The target was SFRICE_009923, a protein from the Noctuidae (owlet moths), and the sequence used may represent just one domain.

Target sequence: MFPGDGTLHWVPMTNGPLPPDAMIGGFENELTYIARAYHNRSICPGRYVPSTGRCFVPWGGRAHKKRQFEILCGFNAMWVKTRSNLIPPNAFVGGTSEVMNEPLYIGRAMIDNNLISGKVHTRYHLCYLPYNGREVEVVEYEILVIPENEVPQALPFTY

The site combined strands and loops, with exposed hydrophobic side chains among polar and charged ones. The binder was an 86-residue miniprotein that faced it mainly with helices 3 and 4.

Starting binder: MDEREEEFLRELEEAVEAGDEERVREVVRRVAEYFGDYVRFLQFMREFFERLKAKGLGSFKYELYIIAFTDSVANTIWYERLRRRR

In silico complex, binder last:
């Protein structure tokens, strides 16, 4: 069942079909989607790659392949260009870090003519992208924001 | 199969080949208005992506496609349509 107002929401995915309202997050030989998964006490934003059936999340220098993950669905959001730790006040909280449960945001950037989505970590002033088995760091990136009157508290991962 | 949809595909392809960002955004807005449904809009945009991929267009053209796609998805057109109906 889809929220009728386009509000962003997470849909659990384990070997299931792509939700029809899944937000397109990027591309690498195919469209990829915004996803998040649990890894080492963190809820990590990353990307779902349909041909693999897996979510890839950046953590600790590597891109980790996850079998349990959630897909971001809805349309009430925008991508805004930013850099370093310049986080808009209406940035969408997509996860939590293993350090003090600090918020993680959703970012994306071009790498080798591919648009890759991942996590934004304010503590380290970088966007981290899961690409080619590794965690790629970028200083300039796009960050996902929502309308200012709809900035919610982060929702817990639904394991 | 729908003549209107095929025309939209051609317009988008031409705009991407020309590198015309403003034209891409304008056409995607008209496509969003035509469908009036987010899921059907996404199906159309996924088909457009496959069409560009089959033609082997360059990376810059793929970037323009993604810009139009994300702006239309996040665009006030869809947001306003739902708010007016609530």
């Amino acid at each position: 069942m889809f929220p009728g107002d386009g509000t962003l929401h997470w849909v659990p995915m384990t070997n299931g079909p792509l939700p029809p309202d899944a937000m397109i997050g990027g591309f690498e030989n195919e469209l990829t989607y915004i996803a998040r998964a649990y890894h080492n006490r963190s809820i990590c934003p990353g990307r779902y790659v349909p041909s693999t059936g897996r979510c890839f999340v950046p953590w600790g220098g590597r891109a980790h392949k996850k079998r349990q993950f959630e897909i971001l669905c809805g349309f009430n959001a925008m991508w805004v260009k930013t850099r370093s730790n310049l986080i808009p006040p209406n940035a969408f909280v997509g996860g939590t870090s293993e350090v003090m449960n600090e918020p993680l945001y959703i970012g994306r950037a071009m790498i080798d003519n591919n648009l890759i989505s991942g996590k934004v970590h304010t503590r380290y002033h970088l966007c981290y992208l899961p690409y080619n088995g590794r965690e790629v760091e970028v200083v300039e990136y796009e960050i996902l924001v929502i309308p200012e009157n709809e900035v919610p508290q982060a929702l817990p991962f639904t394991y | 199969m729908d003549e209107r949809e095929e025309e939209f595909l051609r317009e988008l392809e031409e705009a991407v080949e020309a590198g015309d960002e403003e034209r891409v955004r304008e056409v995607v807005r008209r496509v969003a208005e035509y469908f009036g449904d987010y899921v059907r809009f996404l199906q159309f945009m996924r088909e457009f992506f496959e069409r560009l991929k089959a033609k082997g267009l360059g990376s810059f053209k793929y970037e323009l496609y993604i810009i139009a796609f994300t702006d239309s998805v996040a665009n006030t057109i869809w947001y306003e349509r739902l708010r007016r109906r609530r």

All structures and outcomes below were predicted by computer, and none came from an experiment.

## Variant 1: L42Y

L42Y was predicted to diminish binding sharply. In helix 3, the binder's L42 had rested against target D21 and I24, whereas tyrosine only grazed target P20 and the binder shifted. The larger, more polar ring probably did not fit the space that leucine filled.

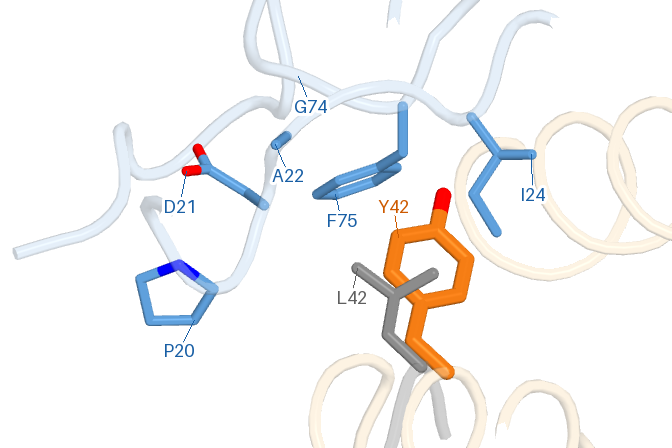
L42Y near target P20, D21 and I24, with the old side chain in gray, the new one in orange and target residues in blue. Only one of the repeated predictions is pictured each time, with dashes for its possible hydrogen bonds; the discussion ignores those that don't recur across predictions.

## Variant 2: Y38V

Y38V came out far behind the starting design in the prediction. Y38, in helix 3, had lain against target D21, G74 and F75 and hydrogen-bonded to the G74 backbone. Valine has neither that reach nor a hydroxyl, which may explain why no reliable complex emerged.

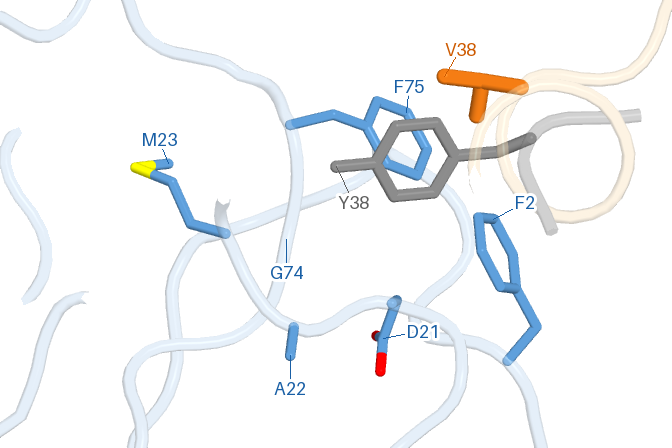
Y38V beside target D21, G74 and F75.

## Variant 3: S59D/R86Y

With S59D/R86Y, predicted affinity increased. Both positions lay in binder loops, and neither touched the target consistently before or after. The binder moved, but the contacts did not explain the gain or single out either substitution. This became the current lead.

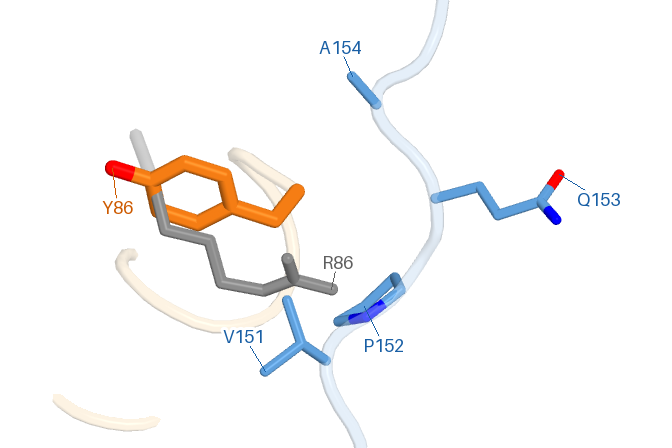
R86Y near target V151, P152, Q153 and A154, with the old binder overlaid on the new pose.

## Variant 4: R46F

R46F was predicted to be highly deleterious relative to the current lead. From helix 3, R46 had leaned on target L31 and hydrogen-bonded to target Y33. Phenylalanine offers a nonpolar surface but cannot make that bond, a plausible reason why the variant could not be placed with confidence.

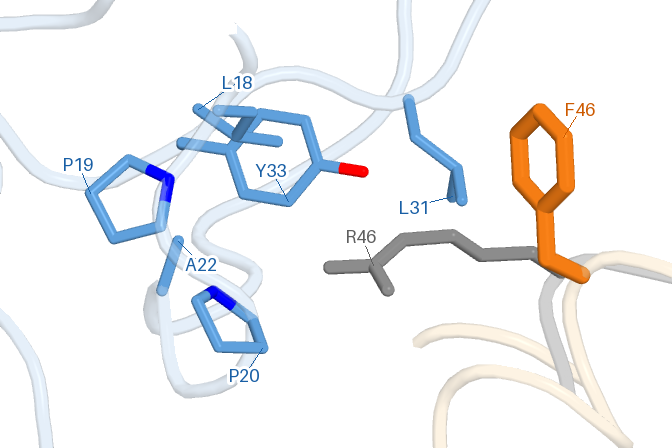
R46F near target P20, L31 and Y33.

## Variant 5: Y38V

Y38V, this time made in the current lead, was again predicted to be very harmful. Without the tyrosine's fit against target D21, G74 and F75 and its bond to the G74 backbone, the binding mode was once more uncertain. The S59D/R86Y background did not compensate.

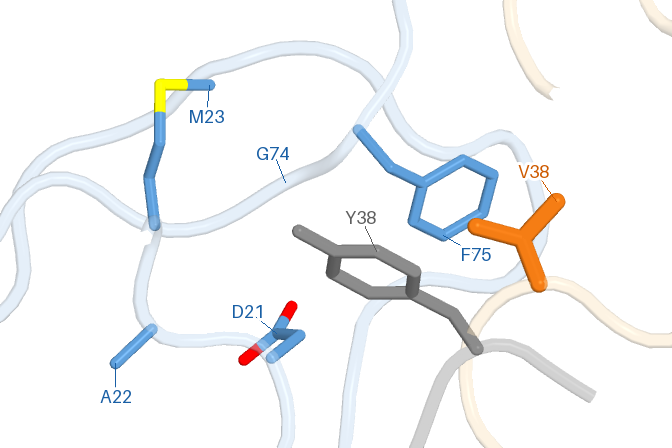
Y38V in the S59D/R86Y background, beside target D21, G74 and F75.

## Variant 6: Y79K

Y79K was predicted to be roughly neutral. The binder's Y79, in helix 4, had touched target P147, while lysine found no lasting partner. That ring-to-proline contact apparently contributed little in this pose. The current lead kept its tyrosine.

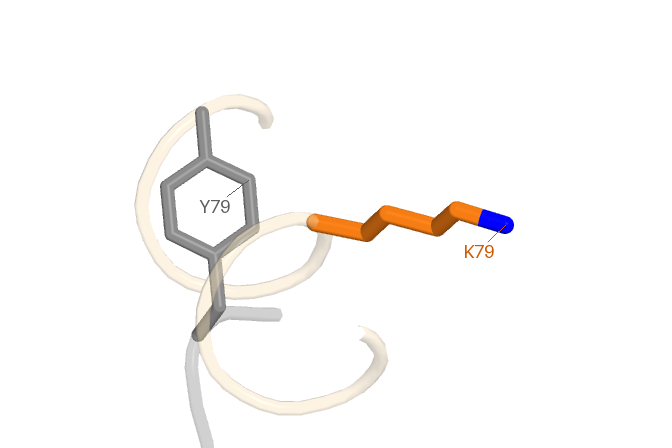
Y79K, with the old binder overlaid on the new pose and no target residue near enough to show.

## Variant 7: F49R/K53H

Predicted affinity decreased steeply with F49R/K53H. In helix 3, F49 had nestled against target F27, E30 and L31, and K53 had hydrogen-bonded to the backbone of target N29. The variant gave no dependable pose. Arginine would bring a charge into a largely nonpolar patch, and histidine may be too short to replace lysine, but their effects could not be separated.

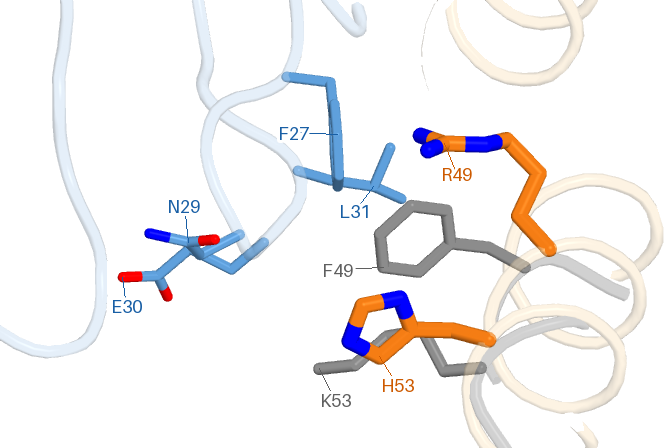
F49R/K53H near target F27, N29, E30 and L31, with the variant overlaid on the earlier pose.

## Variant 8: Y38E/D71Q

Y38E/D71Q fell far behind the current lead in the prediction, and its placement was unresolved. Glutamate removed the ring from target G74 and F75 and would put a negative charge near target D21. In helix 4, glutamine removed the salt bridge between binder D71 and target R108. Given Y38V, losing the tyrosine could have been enough, although neither substitution was tested alone.

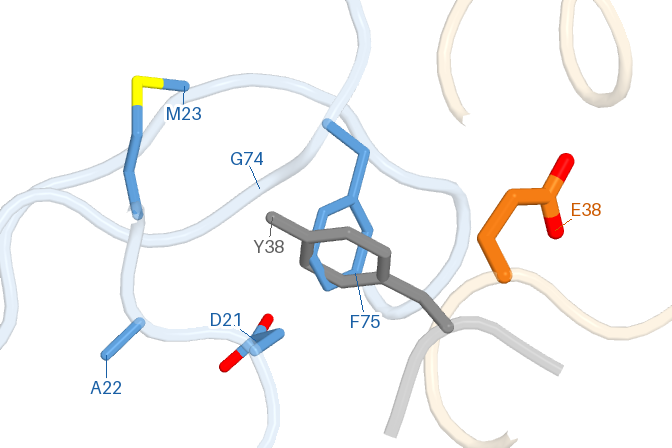
Y38E beside target D21, G74 and F75.

## Variant 9: L64V/N75Q

L64V/N75Q left predicted affinity about unchanged. In helix 4, L64 had contacted target M110 and L115, and N75 had brushed target F75 and A77. Neither replacement kept a stable contact.

As the binder shifted, its R81 met target N76 and its R85 hydrogen-bonded to target N149, while its D71 approached the like-charged target E142. Gains and losses may have cancelled, and the current lead stayed.

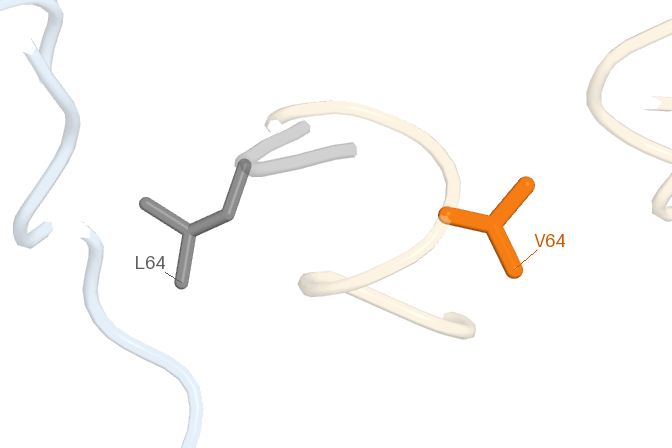
L64V, with the old binder overlaid on the new pose and no target residue within drawing range.

## Variant 10: A68P/L82Q

A68P/L82Q was predicted to be harmful. Binder position 68 only skimmed target R108 with either residue, but proline lacks a backbone NH and may have strained helix 4. Further along that helix, L82 had lain against target D5, F75 and N76, whereas the polar glutamine merely grazed D5. Either substitution could have caused the decline.

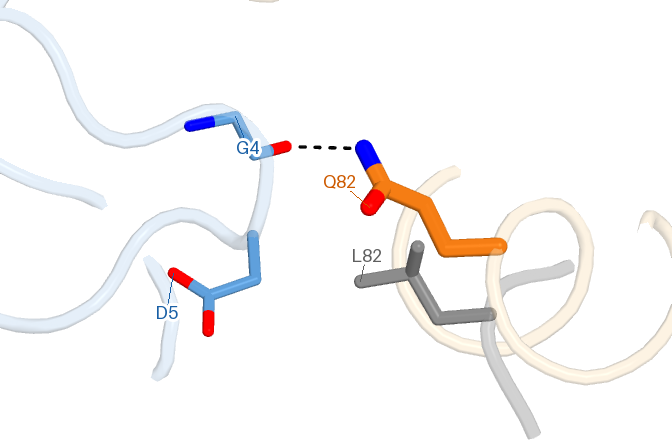
L82Q near target G4 and D5, with the old binder overlaid on the new pose.

## Variant 11: L64G/A68N

L64G/A68N was predicted to diminish binding greatly, and no trustworthy arrangement of the complex was found. Glycine removed the side chain that met target M110 and L115, while asparagine added polar bulk near target R108. Because L64V/N75Q had lost the same leucine contacts with little net effect, weakening of helix 4 was a plausible cause: glycine and asparagine are both poor helix formers.

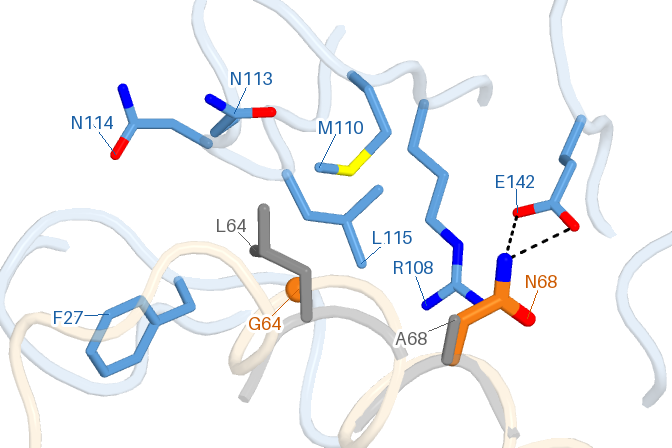
L64G/A68N near target R108, M110 and L115.

## Variant 12: D71F

D71F was predicted to boost binding. The binder gave up its salt bridge to target R108, and the new ring settled against target I24 and L31. In the adjusted pose, binder K53 gained packing against target N29, binder A68 against target F27, and binder N75 against target W79.

Covering hydrophobic surface was probably worth more than the ion pair, since charged groups pay a price for leaving water. This variant became the current lead.

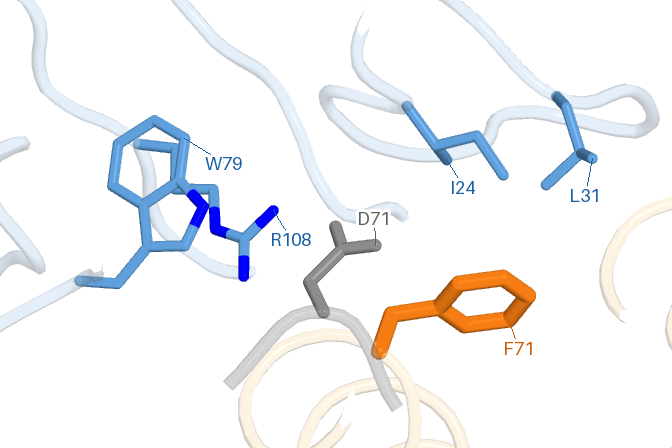
D71F among target I24, L31, W79 and R108.

## Variant 13: L42I/R46K

L42I/R46K was predicted to be strongly deleterious. Binder I42 touched target F75 in place of D21 and I24. Binder K46 hydrogen-bonded to the backbone of target P20, abandoning target L31 and Y33.

The pose changed, pulling binder Y38 off target G74 and binder V39 off target P20. New contacts from binder L64 and Y65 around target F27 did not make up for this. Although both substitutions were conservative, helix 3 seemed to depend on exact side-chain shape at one or both positions.

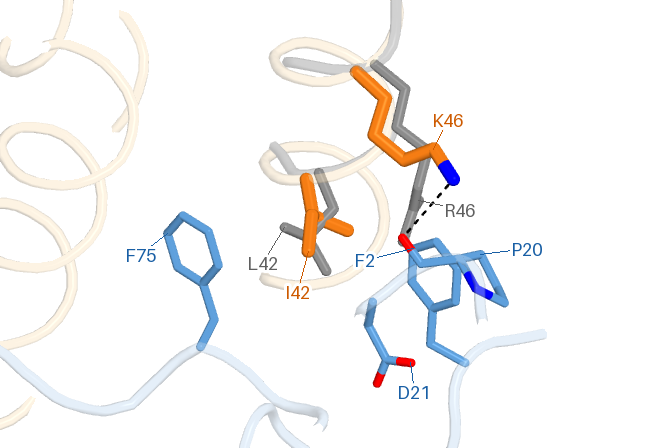
L42I/R46K near target P20, D21 and F75, with the old binder overlaid on the new pose.

## Variant 14: A68S/F71P

In the prediction, A68S/F71P came out far behind. Binder position 68 left target F27, instead touching target L115 and making a backbone hydrogen bond with target R108. Proline at binder position 71 still touched target I24 but no longer L31.

The binder repositioned and picked up other contacts, but lost the packing of its K53, I67 and N75 on target N29, F27 and W79, respectively. Losing the aromatic ring and distorting helix 4 were likely causes, though serine may have contributed.

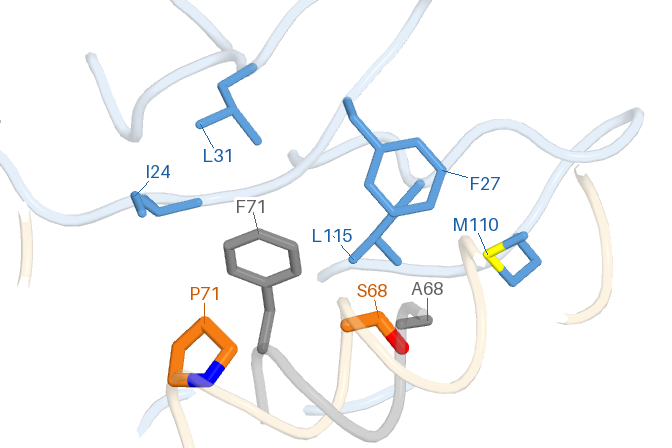
A68S/F71P near target I24, F27, L31 and L115.

## Variant 15: L82A/Y86R

L82A/Y86R was predicted to be beneficial. Binder A82 still reached target F75 and N76, suggesting that a small, helix-friendly side chain sufficed there. The restored terminal arginine had no consistent target partner, just like the tyrosine, and binder R83 lost a hydrogen bond to target N76. The contacts offered no clear reason for the gain, and neither substitution was isolated. Both were carried forward.

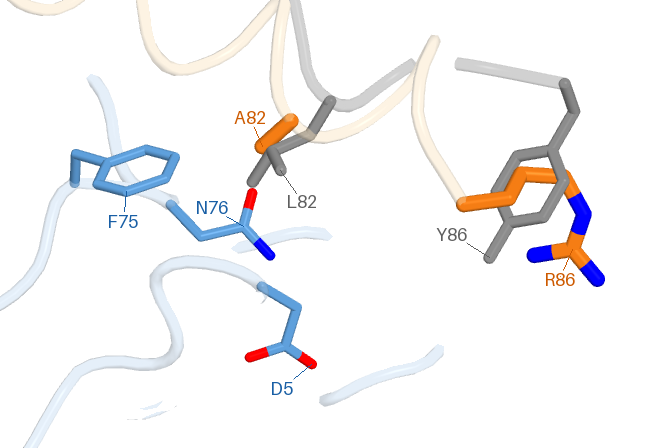
L82A/Y86R, with target D5, F75 and N76 shown.

## The final design and its interface

Variant 15 was the best design overall, far ahead of the start in the prediction and with a confidently modelled interface. Its net substitutions were S59D/D71F/L82A.

Final binder: MDEREEEFLRELEEAVEAGDEERVREVVRRVAEYFGDYVRFLQFMREFFERLKAKGLGDFKYELYIIAFTFSVANTIWYERARRRR

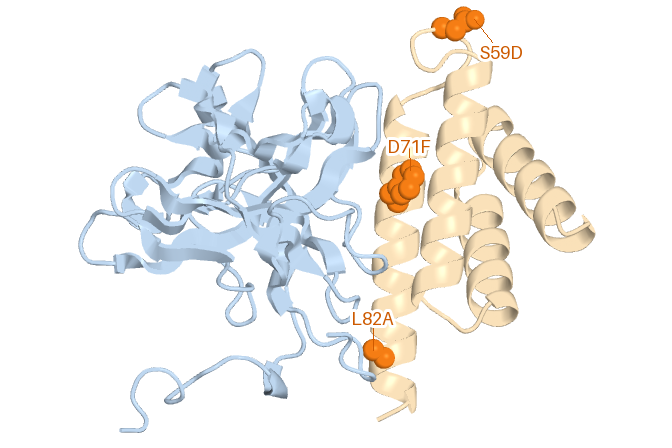
The final complex, with the target in pale blue, the binder in pale orange and side chains that differ from the start as orange spheres.

On binder helix 3, the predictions favored keeping the original side chains: tyrosine at 38 for target G74 and F75, leucine at 42 for target D21 and I24, and arginine at 46 for target L31 and Y33. They also favored F49 against target F27, E30 and L31, with K53 reaching the target N29 backbone, though these were only changed together.

On helix 4, they favored a large hydrophobic residue, phenylalanine, at 71 to cover target I24 and L31, even at the cost of a salt bridge. The best design had alanine at 68 against target F27 and at 82 against target F75 and N76. Position 79 appeared tolerant, although it was tested before its contacts broadened in the final pose.

The predictions argued against reshaping the helix 3 contact residues, even conservatively, and against proline or glycine within helix 4, although those only appeared alongside other substitutions.